Editing a nanobody against a DC-UbP/UBTD2 N-terminal domain protein

The target was a DC-UbP/UBTD2 N-terminal domain-containing protein from Pentapetalae: MGCAGSSQAKGDGSAKKIRKPKPWKHPQPITNSQLVQLREEFWDTAPHYGGRKEIWDALRAAAEADINLAQAIVDSAGVIIQNPDMTVCYDERGAKYELPKYVLSEPTNLIQEG

The starting binder was a nanobody of 118 residues: QVKLEESGGGLVQAGGSLRLSCAASGRDFSSKAFGWFRQTPGKERELVAAIIGASDTTHYADSVKGRFTISRDNAKSTVYLQMNSLKPEDTAVYYCAASRLYSDGSYWGPGTQVTVSS

A model of the two together, with the target as the first chain:
Amino acid sequence: MGCAGSSQAKGDGSAKKIRKPKPWKHPQPITNSQLVQLREEFWDTAPHYGGRKEIWDALRAAAEADINLAQAIVDSAGVIIQNPDMTVCYDERGAKYELPKYVLSEPTNLIQEG
Amino acid sequence: QVKLEESGGGLVQAGGSLRLSCAASGRDFSSKAFGWFRQTPGKERELVAAIIGASDTTHYADSVKGRFTISRDNAKSTVYLQMNSLKPEDTAVYYCAASRLYSDGSYWGPGTQVTVSS
Repeated sequence: MGCAGSSQAKGDGSAKKIRKPKPWKHPQPITNSQLVQLREEFWDTAPHYGGRKEIWDALRAAAEADINLAQAIVDSAGVIIQNPDMTVCYDERGAKYELPKYVLSEPTNLIQEG
Repeated sequence: QVKLEESGGGLVQAGGSLRLSCAASGRDFSSKAFGWFRQTPGKERELVAAIIGASDTTHYADSVKGRFTISRDNAKSTVYLQMNSLKPEDTAVYYCAASRLYSDGSYWGPGTQVTVSS
């Protein structure tokens, strides 16, 4: 515990309970096909900017799983949760991983194709 | 609802191999995330491996990396765990878990016993 008397688990070995992002709107309504394309582009490009492939793979698996399976994946991979909604994470070497909300959940203004 | 049933467990000597199967029923098998977990008495279930249906992205616990392989056969609606180079510490009840992507809760099978003798 710090001298302030309040502490958060910030990678000191405590598992932090994660949640999906709160409801959010994409800047423009998008279709499911567009959402899939945005997600594929993110996962294909983000690892080129840093981090470890094993951690990126774990984060993708967790992002696409329900919350209980996602929790198990991040705990097993040793991912350090900074934001409970998984938008900011670290690995044990200090590399930072930022996830946009669109890879973690669907926006409230998703257009149904059909 | 998704229904899951594990099979393929049993007794095997250390160094041996087993292939676990998880038969899944329900719509959109290819759009689900799957995990294999294991549990020994007195301990919490631990993740062994996970696979995302749409992308086939995989994740493995460090203790099994290089020895275990998760895979899926969409035509048979089945997820597999190929376990090679088995060790006594791999002895556990193995559970298959599934979720629909992004929104559904998890579904679990009843488990299958794997026992690795020295």

The site was largely helical. Target A61, A65, L69, A72 and I73 formed a nonpolar patch, flanked by acidic D57, E64 and D66. The nanobody covered this surface with framework residues F37 and L47 and its three binding loops, CDR1 to CDR3. Numbering runs sequentially along each chain, without an antibody scheme.

All structures and outcomes here were computed from models of the complex, not measured. Each design was made by editing the best binder so far, called the parent, and compared with it.

1. S99->L and Y102->R, both in CDR3, were predicted to impair binding. Binder S99 had rested against target D66, while Y102 had hydrogen-bonded to target R39 and touched target L104 and S105. The new design could not be placed reliably. Leucine may have crowded D66, or arginine may have been repelled by R39. The parent stayed.

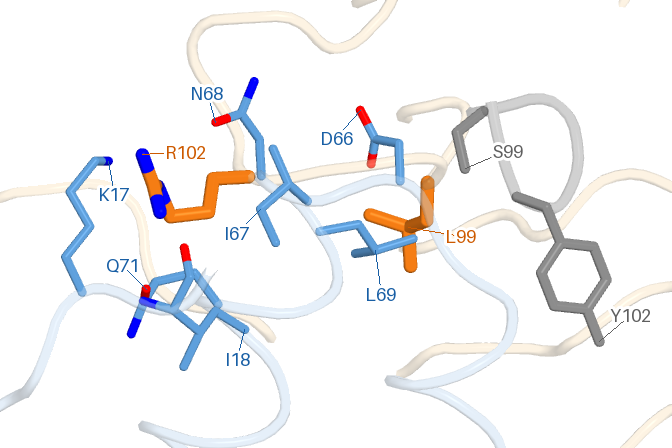
S99->L and Y102->R laid onto the earlier pose near target D66, N68 and L69, with old side chains gray, new ones orange and target residues blue. In every panel, a dashed line is a polar contact in that particular model; the text goes by what most predictions agree on, which may be fewer bonds.

2. S106->M, in CDR3, was expected to enhance affinity. The serine had hydrogen-bonded to target D66, whereas methionine lay against target N68 and L69. The binder shifted, bringing its A50 onto L69 and its T57 into a hydrogen bond with target E64. A flexible, nonpolar side chain apparently suited the edge of the patch better than a small polar one. This design became the parent.

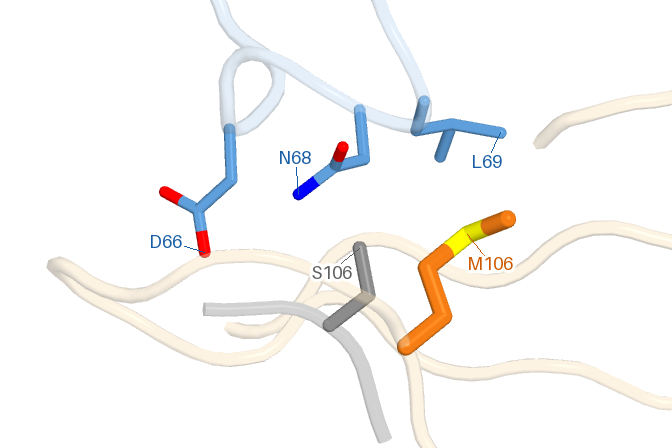
S106->M beside target D66, N68 and L69.

3. A50->L in CDR2 with S103->D in CDR3 gave a poorer predicted binder. Binder A50 had touched target L69 and I73, but leucine kept only I73, and the pose moved. The backbone of S103 had hydrogen-bonded to target N68, while aspartate sat near the like charge of target E106. Added bulk, repulsion or both could have been responsible, and neither edit was kept.

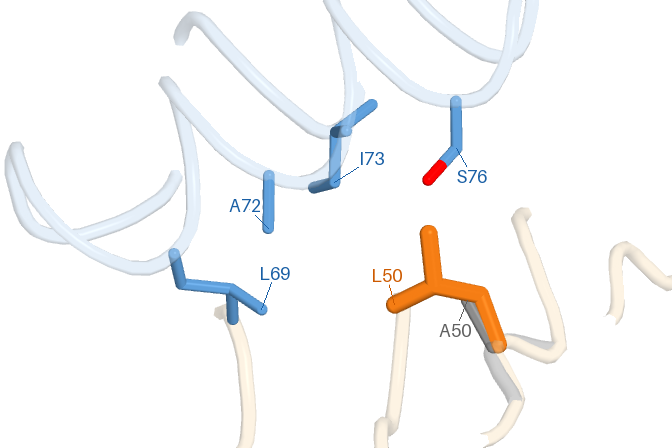
A50->L near target L69, A72, I73 and S76, with the old binder laid onto the new pose.

4. I52->N in CDR2 and S99->H in CDR3 scored far below the parent. Binder I52 had lain across target A61, E64 and A65, and S99 against target D66. With a polar amide facing the alanines and a ring beside D66, no convincing complex emerged, so the two effects could not be separated. Both edits were dropped.

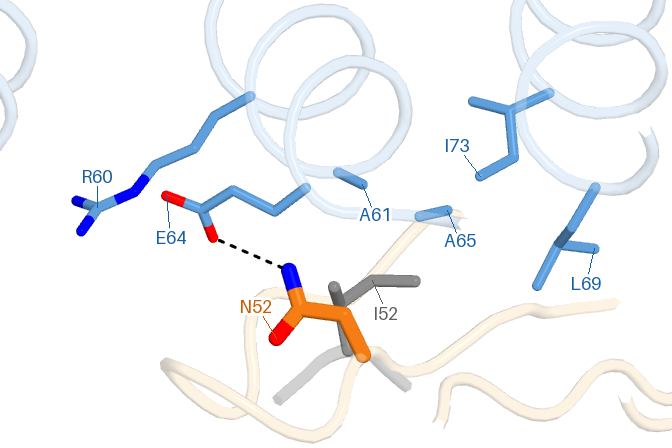
I52->N near target A61, E64 and A65.

5. S99->G and G105->P were predicted to weaken binding greatly and were discarded. In the parent, S99 touched target D66 and the backbone of G105 hydrogen-bonded to target N68. Proline restricts the backbone and lacks an amide hydrogen, so it may have disrupted CDR3, although the model was too uncertain to show this.

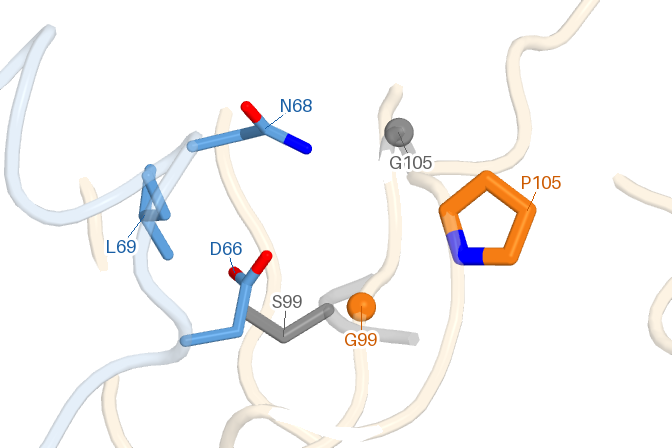
S99->G and G105->P near target D66, N68 and L69.

6. S99->G with S103->N scored level with the parent, which was retained. Glycine only grazed target D66, and asparagine made no stable contact where S103 had bonded to target N68. Since glycine at 99 was tolerated here, proline became the likelier culprit in the preceding design.

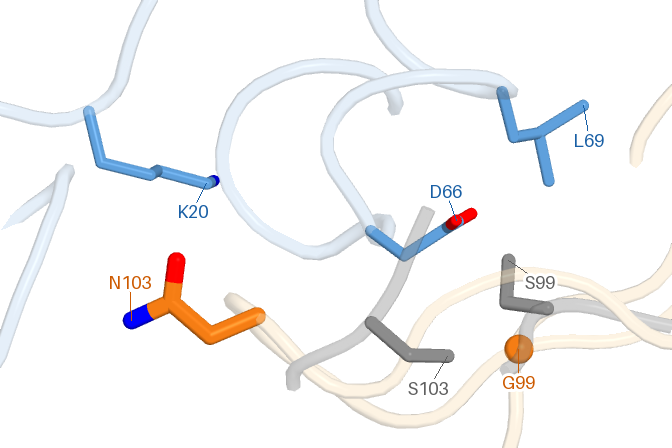
S99->G and S103->N with target K20, D66 and L69.

7. G105->L left predicted affinity essentially unchanged and was not adopted. The backbone hydrogen bond to target N68 gave way to a glancing contact. Binder position 105 seemed to have room for a larger side chain, but little for it to grip.

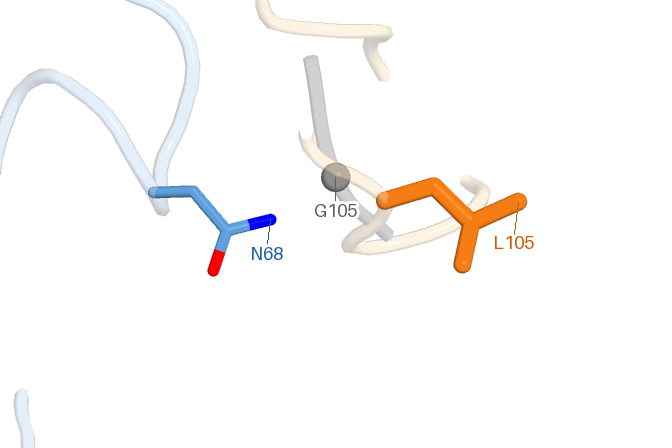
G105->L beside target N68.

8. R100->K and G105->H, in CDR3, made an equivalent predicted binder. Lysine preserved the positive charge and, like arginine, only brushed target D66. Histidine lost the backbone bond to target N68, as leucine had, again suggesting that this bond was dispensable. The parent remained.

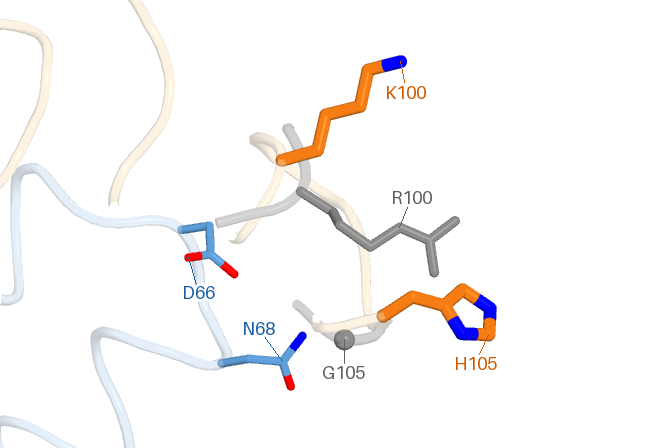
R100->K and G105->H near target D66 and N68.

9. T57->V in CDR2 and R100->Y in CDR3 were predicted to improve binding. Valine, shaped like threonine but without its hydroxyl, gave up the hydrogen bond to target E64 and stayed against target R60 and A61. It plausibly suited the alanine and the hydrocarbon stem of the arginine. Tyrosine had only the faint contact with target D66 that binder R100 had. Neither edit could be credited alone, and both were carried forward.

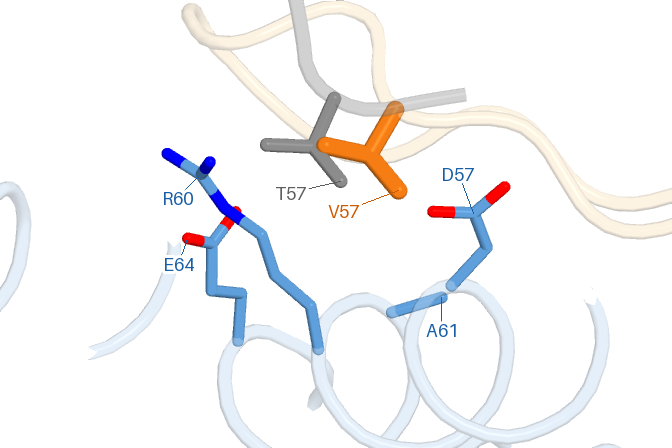
T57->V among target D57, R60, A61 and E64.

10. Y100->R with G105->L was expected to reduce affinity and was set aside. Position 100 skimmed target D66 before and after, while position 105 traded a faint contact with target N68 for one with D66. The contacts did not explain the decline. Because G105->L had been neutral in an earlier parent, suspicion fell on the loss of tyrosine.

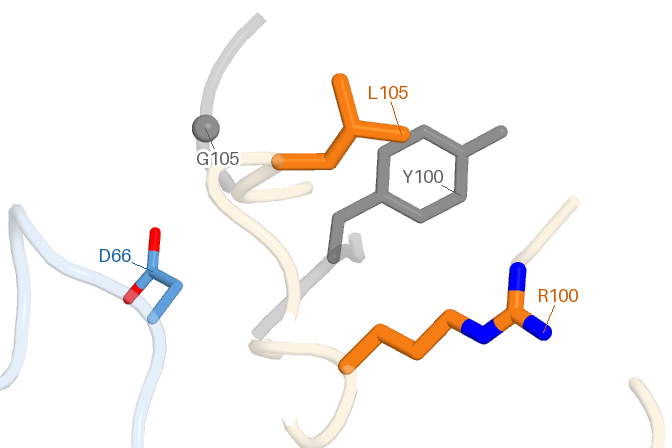
Y100->R and G105->L near target D66, with the old binder laid onto the new pose.

11. Y100->T scored below the parent, so tyrosine stayed. This single edit showed that position 100 mattered to the prediction, although both residues made only marginal contact with target D66. The aromatic ring may have supported the shape of CDR3, but the contacts offered no explanation.

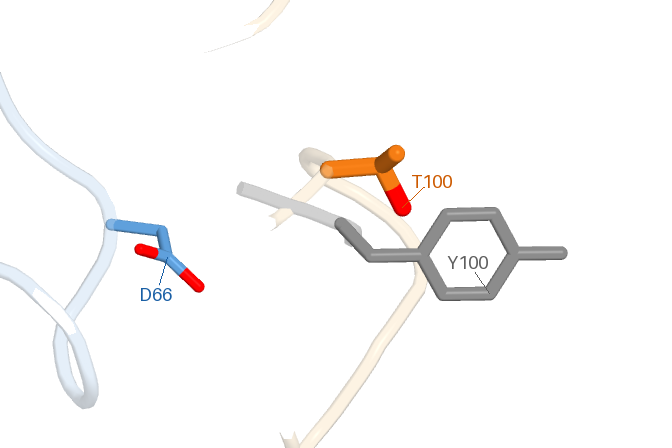
Y100->T beside target D66.

12. D56->G in CDR2 and Y102->Q in CDR3 had no clear effect on predicted binding and were not kept. Neither position held a stable contact before or after. Binder Y102 had by now lost its original bond to target R39, which probably made it easier to replace.

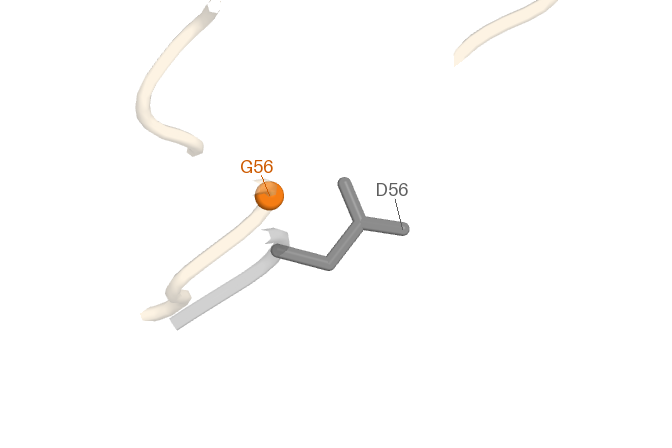
D56->G, with no target residue close enough to be drawn.

13. S99->R gave a much poorer predicted binder and was rejected. Serine had fitted against target D66. Arginine might have offered that aspartate a salt bridge, yet no dependable pose was found. Leucine and histidine here had also accompanied uncertain poses, while glycine had been tolerated once, suggesting that space mattered more than complementary charge.

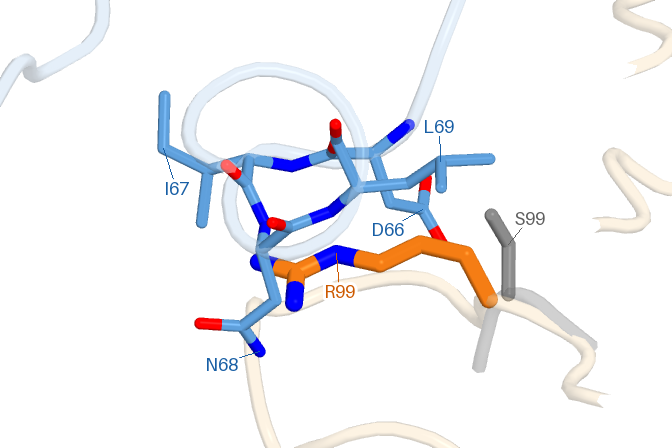
S99->R laid onto the earlier pose near target D66, I67, N68 and L69.

14. F34->L, in CDR1, scored about the same as the parent and was not taken up. Both side chains lay at the fringe of target L69, although neighbouring binder A33 picked up a contact with target A65. Exchanging nonpolar residues so far from the interface seemed to matter little.

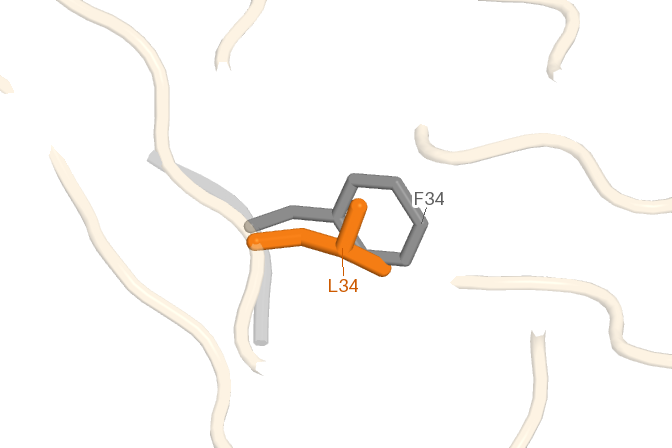
F34->L, with no target residue near enough to be shown.

15. V57->Y and Y100->R were predicted to weaken binding. Valine had touched both target R60 and A61. Tyrosine lay against R60 and hydrogen-bonded to it, but left A61, and arginine at 100 made no lasting contact. The new hydrogen bond did not make up for the losses, which could have come from either edit. The parent was unchanged.

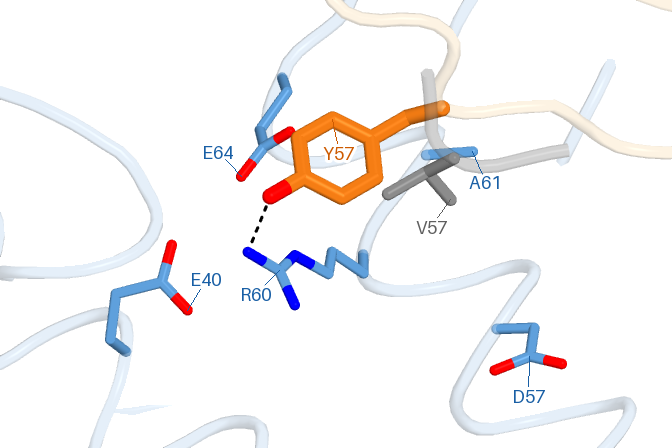
V57->Y near target D57, R60, A61 and E64.

16. V57->W was expected to reduce affinity sharply and was dropped. Tryptophan lay against target D57 and R60, losing valine's contact with target A61, and binder S55 lost its hydrogen bond to target E64. Both aromatic residues tried at 57 had thus left A61, implying that a compact side chain fitted this part of the helix better.

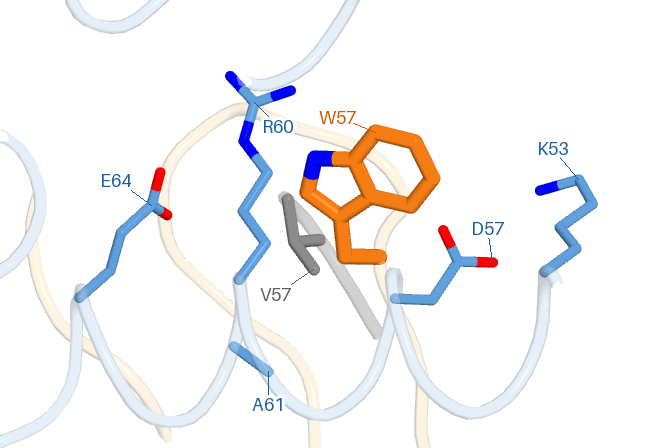
V57->W among target D57, R60, A61 and E64.

17. I52->G in CDR2 and L101->P in CDR3 were predicted to strengthen binding greatly. Isoleucine had covered target A61, E64 and A65. Glycine scarcely touched the target, but the backbones of binder G53 and A54 now hydrogen-bonded to E64, perhaps because removing the side chain let the loop approach. L101 had touched target D66, whereas proline rested on E64 and its backbone bonded to target K20. Each edit's share remained unknown, and the pair became the new parent.

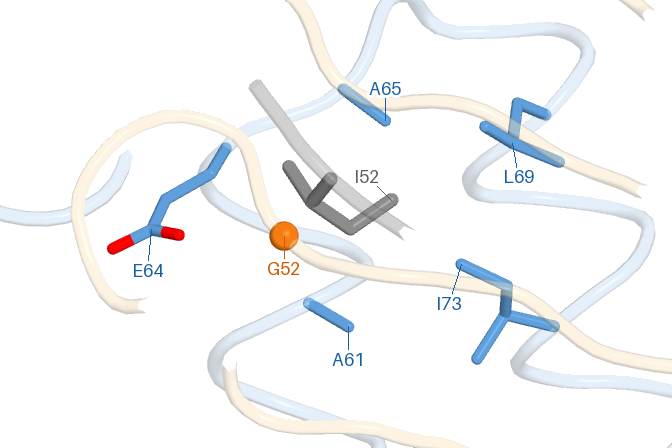
I52->G near target A61, E64 and A65.

18. G52->E with G105->E scored far below the parent, and neither was kept. Glutamate at 52 pressed against target E64 and A65, bringing like charges together, and the bonds from binder G53 and A54 to E64 disappeared. Position 105 remained marginal, just reaching target N68. Bulk and repulsion at 52 were the likelier cause, although the edits were not tested separately.

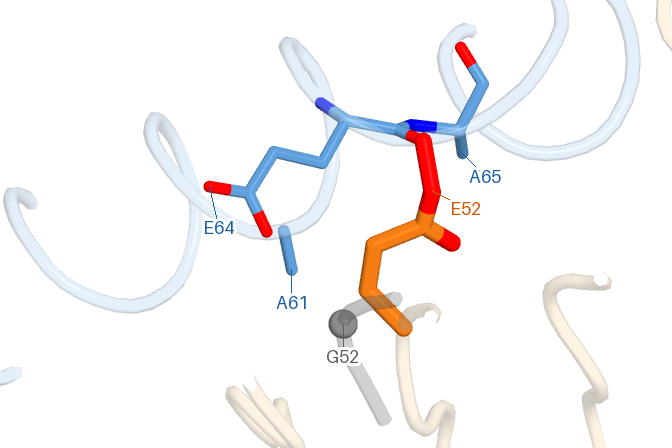
G52->E beside target A61, E64 and A65.

The best design overall was design 17, which combined I52->G, T57->V, R100->Y, L101->P and S106->M. It was a far better predicted binder than the start, with a confidently modelled interface.

Its sequence was: QVKLEESGGGLVQAGGSLRLSCAASGRDFSSKAFGWFRQTPGKERELVAAIGGASDVTHYADSVKGRFTISRDNAKSTVYLQMNSLKPEDTAVYYCAASYPYSDGMYWGPGTQVTVSS

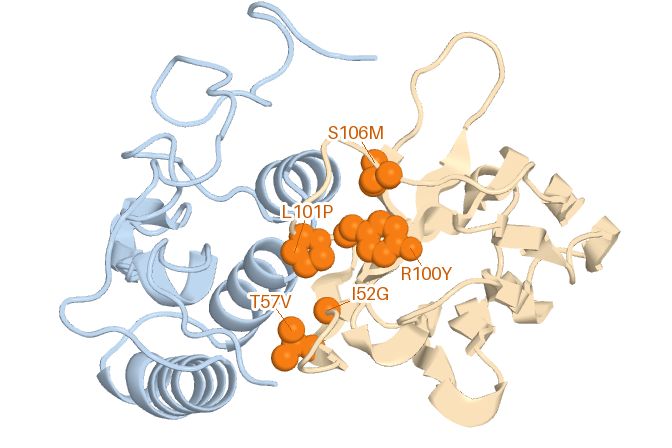
The whole final complex, with the target pale blue, the binder pale orange and side chains that differ from the start as orange spheres.

For this target, the predictions favored nonpolar cover for the central patch: binder F37, L47 and A50 over target L69, A72 and I73, with flexible M106 against target N68 and L69. Around that core, binder H59 hydrogen-bonded to target S76, and binder K65 formed a salt bridge with target E54. Target E64 accepted hydrogen bonds from the backbone of binder residues 53 to 55, an arrangement seen when glycine at 52 was paired with proline at 101.

The predictions also favored compact valine at binder position 57, small serine at 99 beside target D66, and tyrosine at 100. They argued against large side chains at 57 or 99 and, less certainly because those edits came in pairs, against proline at 105 and acidic residues facing target E64 or E106.